Designing a minibinder against a D-alanyl-D-alanine carboxypeptidase

An exposed strand offers a binder backbone hydrogen bonds, but the side chains around it must also be accommodated. This site on the D-alanyl-D-alanine carboxypeptidase of Levilactobacillus brevis posed that problem with a mixture of aromatic rings and charges of both signs. All structures and binding changes described here were predicted by computation, and none was measured.

Target sequence: MAHFKKIVIGCLLGMALLGWGVSSQASDAKDHVVYNRSYHQTRTLYHTKYNFYHRLYRTGMKRSSSAQGTYEQKFTVTRIAKNGHGTFFKTPRGWINRDAFYHWTRYQGGLTTR

Starting binder, 84 residues: MIIKMKVKRRRGNMIITFSNESDADALIKLIKKEFPDEDFMVSKEEDEPPVIKVTVSLFREIMKKFGGKNVVVLEYEEDEEEDQ

Folding the sequences together gives this model.
């Protein structure tokens, strides 16, 4: 009796989970938060291809807005968080990939005698 | 000394972060000395160690020559090409 009930219940729960997740069942292991902590910096945005999200990014999340038009704007950052998708800053406009704030300076190879 | 790196692969580049400035400075010096014809990128960070971007090709040469001797990778991850 209890053995058959456990089997039947397990099948029904499994079917419900499969049905629930047909398009969204693939909760990405990358969504697991490694850390999310206080972080206090003012950072300048240099890469406008990134998006703002109202929460820490996870698989399938829709953007809140684009960073287009924010080149060289300063943002107060109040949190830093990491998951498998990357490292993210929280700003007044939402969460955005930290990579948006790198300002790359080229170290050219070789031929300088300095 | 041993340079301790946290590495993220993104497309054709490796983004390298550090827990302290001396490791970042040491890697910059190592690359300039041992790979003098190679270009690479540095992002100066406020109150944090510099961040270094090298090509995957240059990173492989660094690890081939110095991996397990002068450099060690503490963390490795790959970024996917997704809109974020």
């Amino acid at each position: 009796m209890a053995h058959f009930k456990k089997i039947v219940i397990g099948c029904l729960l499994g079917m419900a989970l499969l049905g629930w997740g047909v398009s969204s069942q693939a909760s990405d292991a990358k969504d697991h938060v490694v850390y999310n902590r206080s972080y206090h910096q003012t950072r300048t945005l240099y890469h406008t291809k990134y998006n703002f999200y109202h929460r820490l990014y996870r698989t399938g999340m829709k953007r809140s807005s684009s960073a287009q038009g924010t080149y060289e704007q300063k943002f107060t950052v109040t949190r830093i968080a990491k998951n498998g998708h990357g490292t993210f800053f929280k700003t007044p406009r939402g969460w955005i990939n930290r990579d948006a704030f790198y300002h790359w300076t080229r170290y050219q190879g070789g031929l300088t005698t300095r | 000394m041993i340079i301790k790196m946290k590495v993220k692969r993104r497309r054709g580049n490796m983004i390298i972060t550090f827990s302290n400035e001396s490791d970042a400075d040491a890697l910059i010096k190592l690359i300039k000395k041992e790979f003098p014809d190679e270009d690479f990128m540095v992002s100066k960070e406020e109150d944090e160690p510099p961040v270094i971007k090298v090509t995957v090709s240059l990173f492989r040469e660094i690890m081939k020559k110095f991996g397990g001797k002068n450099v060690v990778v503490l963390e490795y991850e790959e970024d996917e090409e997704e809109d974020q």

In the starting model, the binder's third strand paired with target Thr105 and Tyr107 through the backbones of Val42 and Phe40. Binder Met41, Ser43, Val51 and Lys53 gathered around target Trp104, with salt bridges on the flanks. Each trial made one or more swaps in the parent sequence, meaning the best binder up to that point.

1. Glu48Leu replaced a loop glutamate that lay against target Tyr39 and hydrogen-bonded to it. The result was a large predicted loss. Leucine settled against target Arg43 and Tyr102, while binder Glu45 lost its salt bridge to that arginine. Nonpolar contact apparently could not repay the missing polar interactions.

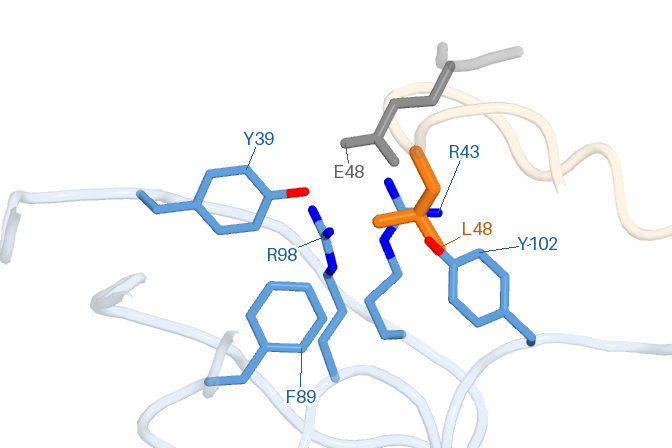
Glu48Leu, with the old side chain gray, the new one orange, and target residues including Tyr39, Arg43 and Tyr102 blue. Dashes in these pictures mark polar contacts in a single prediction; the text counts only contacts that most of the models share.

2. Arg11Trp/Glu48Arg changed a loop arginine with no lasting target contact and the glutamate bonded to target Tyr39. The variant was far inferior by the score. Trp11 found no partner, and Arg48 kept the hydrogen bond but sat near target Arg43 and Arg98. Charge repulsion was a likely cause, although the swaps were not separated.

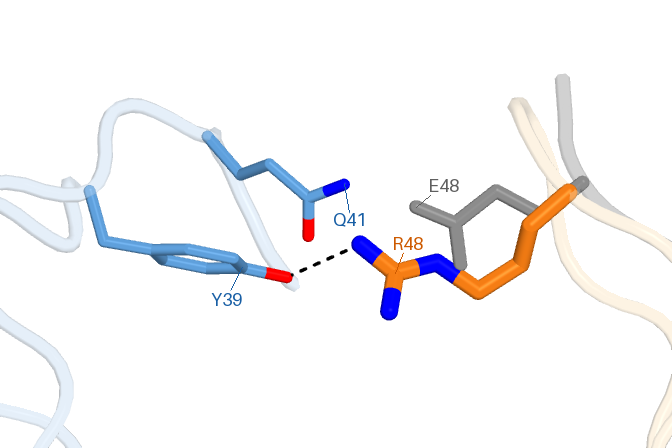
Glu48Arg beside target Tyr39 and Gln41.

3. Glu45Pro altered a loop residue that formed a salt bridge with target Arg43 and rested on target Tyr102. It was predicted to boost binding and entered the parent sequence. Proline kept the tyrosine contact without the salt bridge. Its ring restricts the backbone and may have steadied the loop, and the swap may also have freed the arginine to pair with binder Glu48.

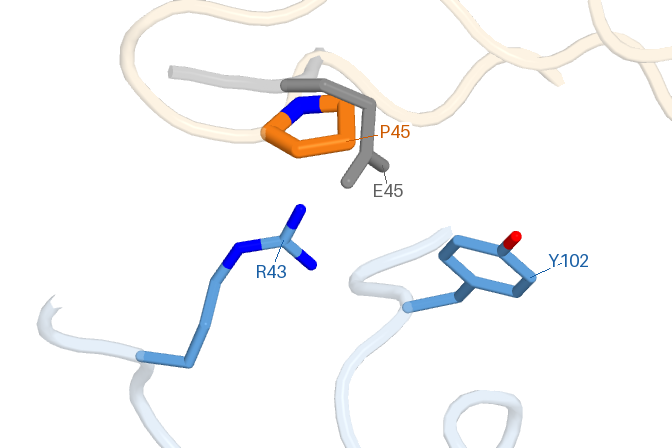
Glu45Pro with target Arg43 and Tyr102.

4. Ile52Trp/Gln84Thr changed a strand residue that grazed target Trp104 and the terminal residue, which brushed target Asn51, Tyr53 and Tyr57. Predicted binding was essentially unchanged, so the parent sequence stayed. Trp52 remained marginal, while Thr84 made a backbone hydrogen bond with target Tyr53. The binder shifted, bringing its Ile15 onto target Trp104 but losing contacts with target Gln108 through Gly110, changes that perhaps cancelled.

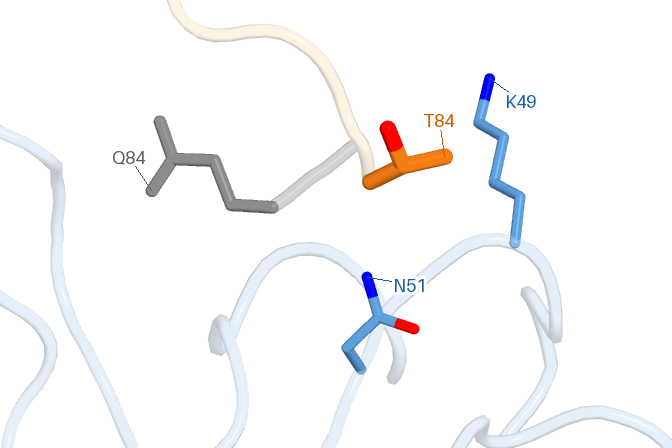
Gln84Thr near target Lys49 and Asn51.

5. Glu48Leu/Asp79Ser removed two acids, the first now engaging both Tyr39 and Arg43 of the target, the second lying near the like charge of target Asp99. The pair was computed to be strongly unfavorable. Leu48 again met target Arg43 and Tyr102, Ser79 made only faint contacts, and binder Glu75 lost its salt bridge. Any relief of repulsion seemed outweighed by the lost polar bonds.

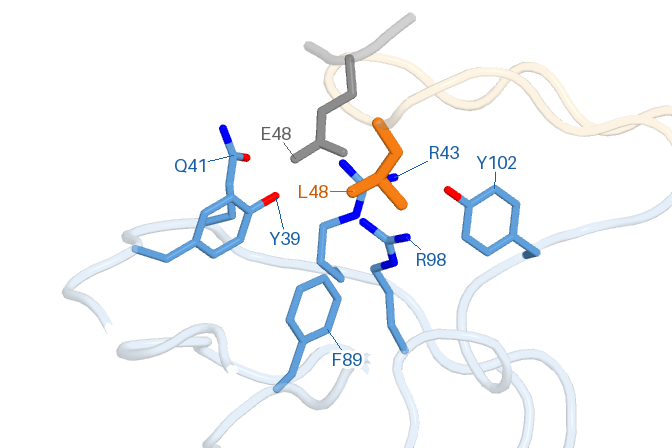
Glu48Leu among target Tyr39, Arg43, Arg98 and Tyr102.

6. Glu75Leu replaced a sixth-strand glutamate that paired with target Lys82. The swap was predicted to diminish binding. Leucine scarcely reached the lysine, and although binder Gln84 gained a hydrogen bond to target Asn97, the salt bridge was probably worth more.

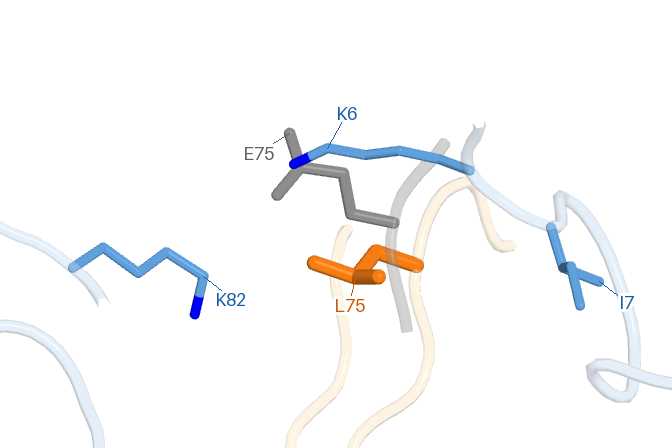
Glu75Leu with target Lys6, Ile7 and Lys82.

7. Asp37Gln/Lys53Val changed a loop residue at the fringe of target Gly109 and Gly110 and a fourth-strand lysine lying against target Trp104. A large predicted loss followed, and the binder could no longer be placed reliably. Valine may have been too short to cover the indole as lysine's methylene chain had, but neither swap was tested alone.

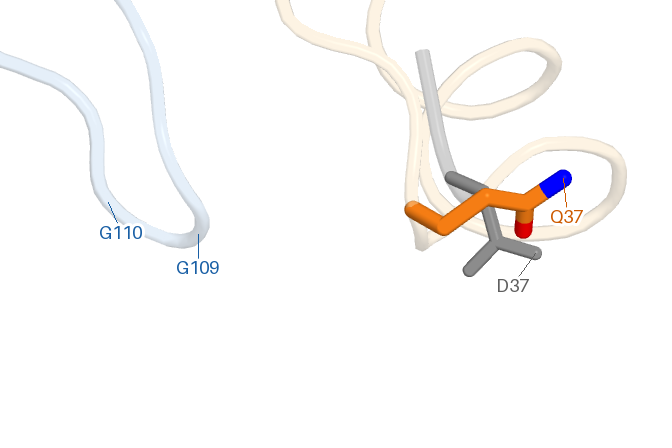
Asp37Gln beside target Gly109 and Gly110.

8. Lys8His exchanged the first-strand lysine that formed a salt bridge with target Asp99. It was inferior by the score. Histidine only skimmed target Lys82 and Gly86, and the bridge from binder Glu75 also disappeared. Shorter and mostly uncharged, histidine was presumably a poor partner for the aspartate.

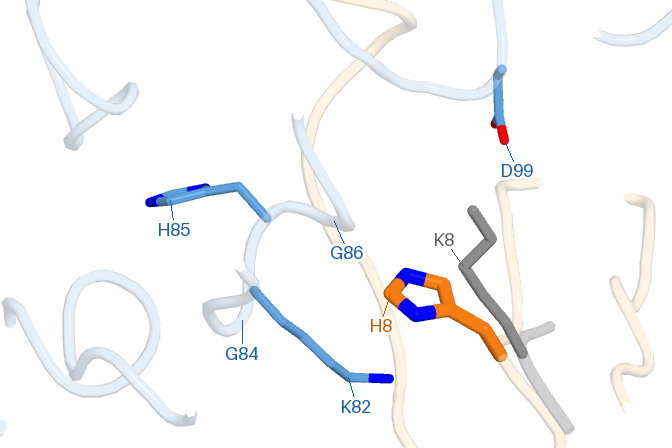
Lys8His with target Lys82, Gly86 and Asp99.

9. Lys32Arg/Phe40Asn involved two neighbors of target Tyr107: a helix lysine that just reached it, and a strand phenylalanine that both packed against it and paired with its backbone. The combination was predicted to diminish binding sharply, and no dependable bound arrangement emerged. Losing the ring seemed the likelier cause, since the other swap conserved charge, though this trial could not distinguish them.

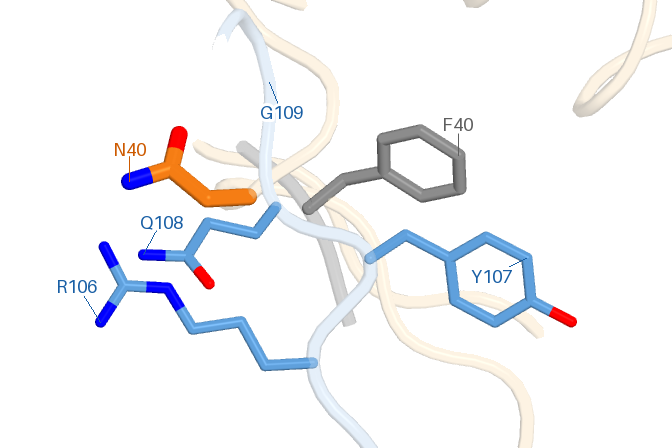
Phe40Asn alongside target Arg106 through Gly109.

10. Ile28Phe/Glu46Lys changed a helix residue resting on target Tyr107 and a loop residue in light contact with target Gln41 and Thr42. The variant was superior by the score and became the parent sequence. Phe28 kept the tyrosine contact, while Lys46 only grazed target Gln41. A broader, aromatic surface may have suited the tyrosine, but the credit belonged to the pair.

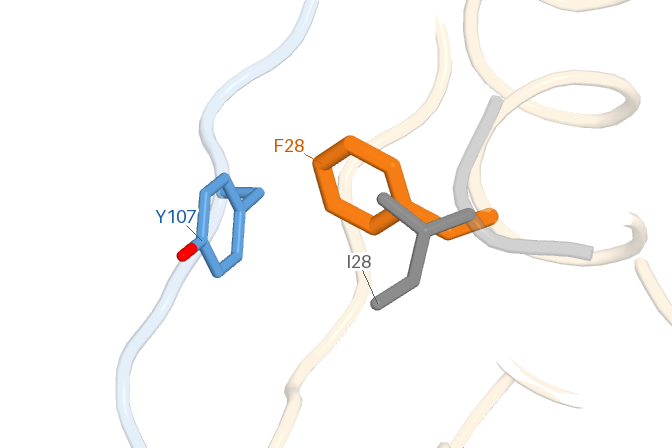
Ile28Phe next to target Tyr107.

11. Phe28Tyr/Glu48Met added a hydroxyl to the ring against target Tyr107 and replaced the acid bonded to target Tyr39 and Arg43. This was computed to be unfavorable. Tyr28 maintained its contact, and Met48 spread over target Arg43, Phe89, Arg98, Phe101 and Tyr102. Elsewhere, binder Arg10 gained a salt bridge and binder Glu77 lost one. Wider packing again seemed no substitute for the carboxylate, although the hydroxyl could have contributed.

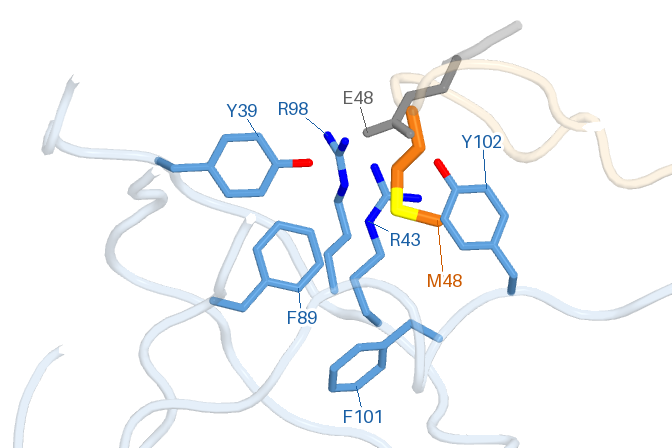
Glu48Met among target Tyr39, Arg43, Phe89 and Phe101.

12. Phe40Asp put an acid in place of the ring that lay on target Tyr107. The predicted loss was large, with no trustworthy model of the complex. This single swap showed that the side chain mattered, probably because aspartate offers little nonpolar surface and is poorly suited to strands.

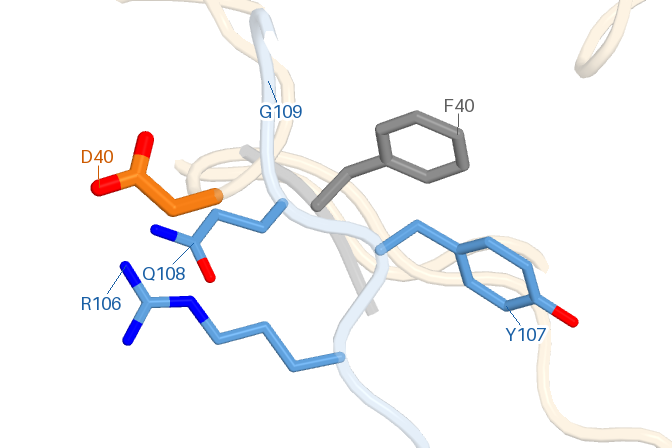
Phe40Asp with target Arg106, Tyr107 and Gln108.

13. Phe28Leu/Ile52Met altered the helix contact with target Tyr107 and the strand residue at the edge of target Trp104. The design was inferior by the score. Both new residues kept similar contacts, while binder Arg10 gained a salt bridge and binder Glu75 lost one. Leucine may have covered the tyrosine less well, but the contacts did not settle the cause.

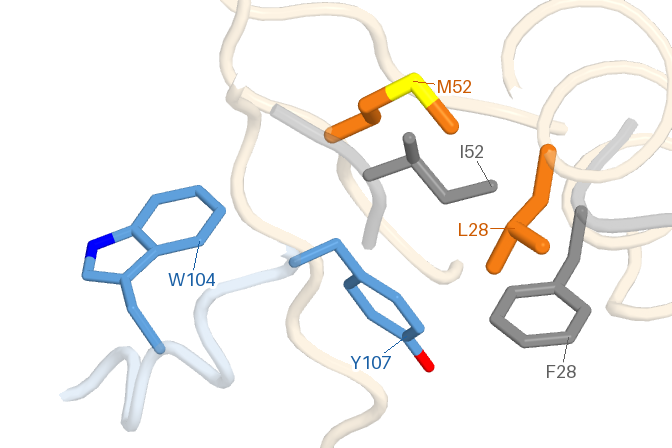
Phe28Leu/Ile52Met with target Trp104 and Tyr107.

14. Phe40Ser/Tyr76Ile replaced the strand partner of target Tyr107 and a sixth-strand tyrosine without persistent target contact. The swaps were computed to be highly unfavorable, and the binder's placement became uncertain. The earlier results at position 40 pointed to the missing phenylalanine, though an effect of Ile76 on the fold could not be excluded.

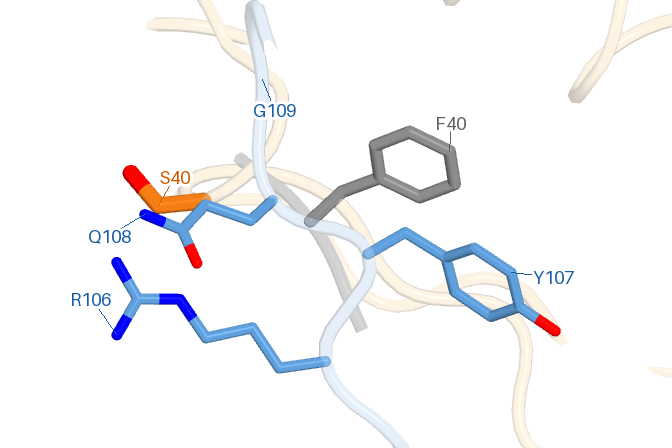
Phe40Ser near target Arg106 through Gly109.

15. Glu38Lys/Glu80Asn changed two loop acids, one brushing target Tyr107 and Gly109, the other target Lys30. The outcome was a predicted gain, and both swaps joined the parent sequence. Lys38 remained peripheral and Asn80 held no stable contact, but binder Glu81 now formed a salt bridge with target Lys30 and both hydrogen-bonded to and leaned on target His85. The benefit may thus have been indirect, and it could not be assigned to either swap.

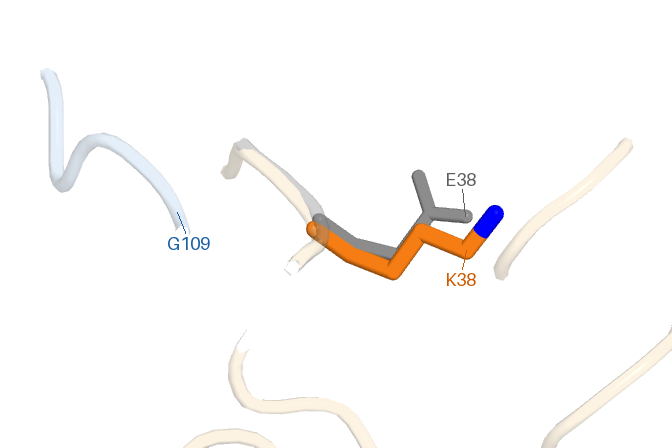
Glu38Lys beside target Gly109.

16. Met41Lys introduced a charge at a third-strand position packed against target Trp104 and Arg106. It was predicted to diminish binding. Lysine kept both contacts and added target Thr105, but binder Pro45 left target Arg43 and binder Glu81 lost its polar bonds. Neutral methionine probably fitted better beside an indole and a positive arginine.

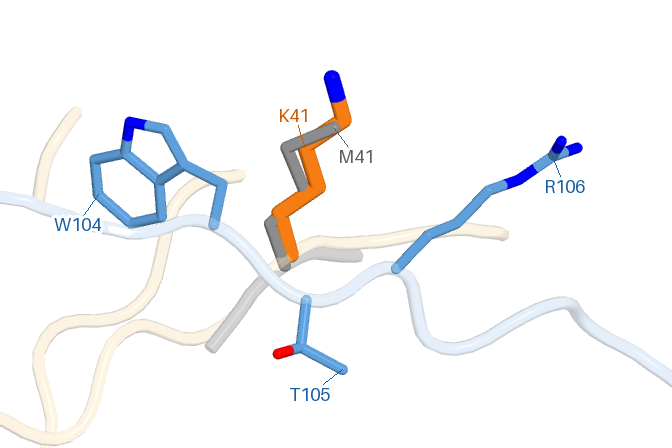
Met41Lys with target Trp104, Thr105 and Arg106.

17. Asp37His exchanged the loop acid that lightly touched target Gly109 and Gly110. The swap was neutral by the score and was not kept. Histidine made the same glancing contacts plus one with target Thr112, suggesting that this side chain contributed little.

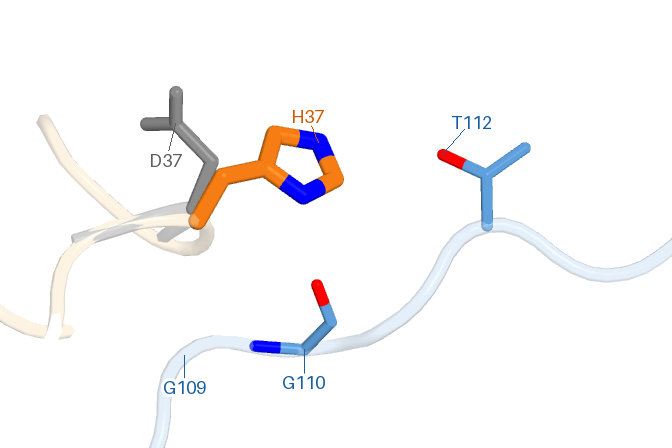
Asp37His near target Gly109, Gly110 and Thr112.

18. Phe28Gln substituted an amide for the helix ring lying against target Tyr107. A predicted loss resulted. Glutamine made no lasting target contact, and binder Pro45, Glu48 and Glu81 each lost an interaction. Position 28 appeared to need a hydrophobic side chain to engage the tyrosine.

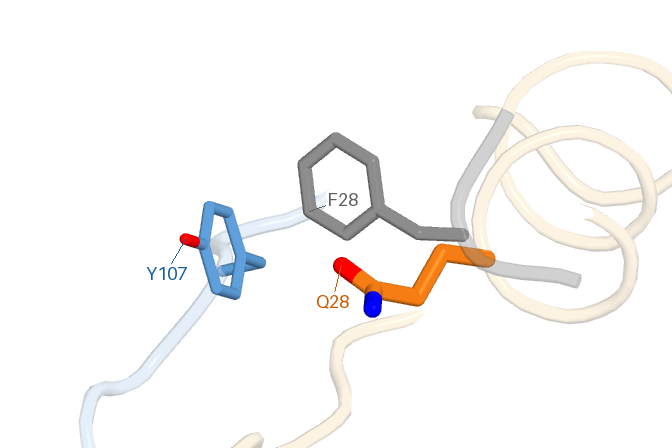
Phe28Gln next to target Tyr107.

The best design came from trial 15 and carried Ile28Phe/Glu38Lys/Glu45Pro/Glu46Lys/Glu80Asn. It was far superior to the start by the score, and its interface was modelled with confidence.

Final binder: MIIKMKVKRRRGNMIITFSNESDADALFKLIKKEFPDKDFMVSKPKDEPPVIKVTVSLFREIMKKFGGKNVVVLEYEEDNEEDQ

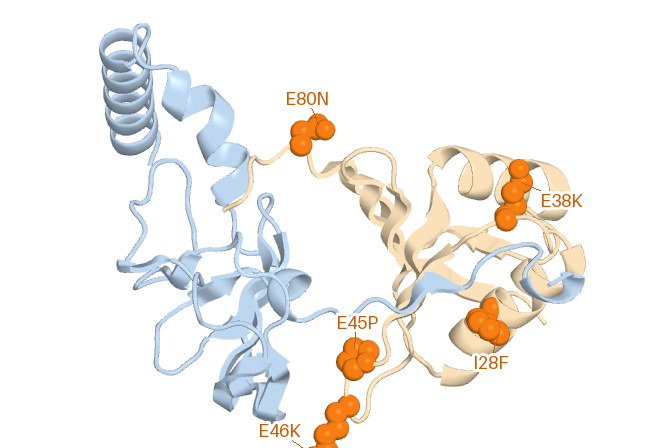
The final complex, with the target pale blue, the binder pale orange, and side chains that differ from the start as orange spheres.

For this target, the predictions favored a binder strand paired with target Thr105 and Tyr107, with nonpolar cover for the nearby rings. Binder Phe40, Val42 and a hydrophobic residue at 28, phenylalanine in the best design, covered target Tyr107. Binder Met41, Ser43, Val51 and the long chain of Lys53 surrounded target Trp104, and proline was preferred to glutamate at loop position 45.

Around that core, the predictions favored matched polar partners: binder Glu48 for target Tyr39 and Arg43, binder Lys8 for target Asp99, and binder Glu75 for target Lys82. They argued against small polar residues at binder position 40, lysine at 41, glutamine at 28, and hydrophobic or positive replacements for the acid at 48, even ones that touched more of the target.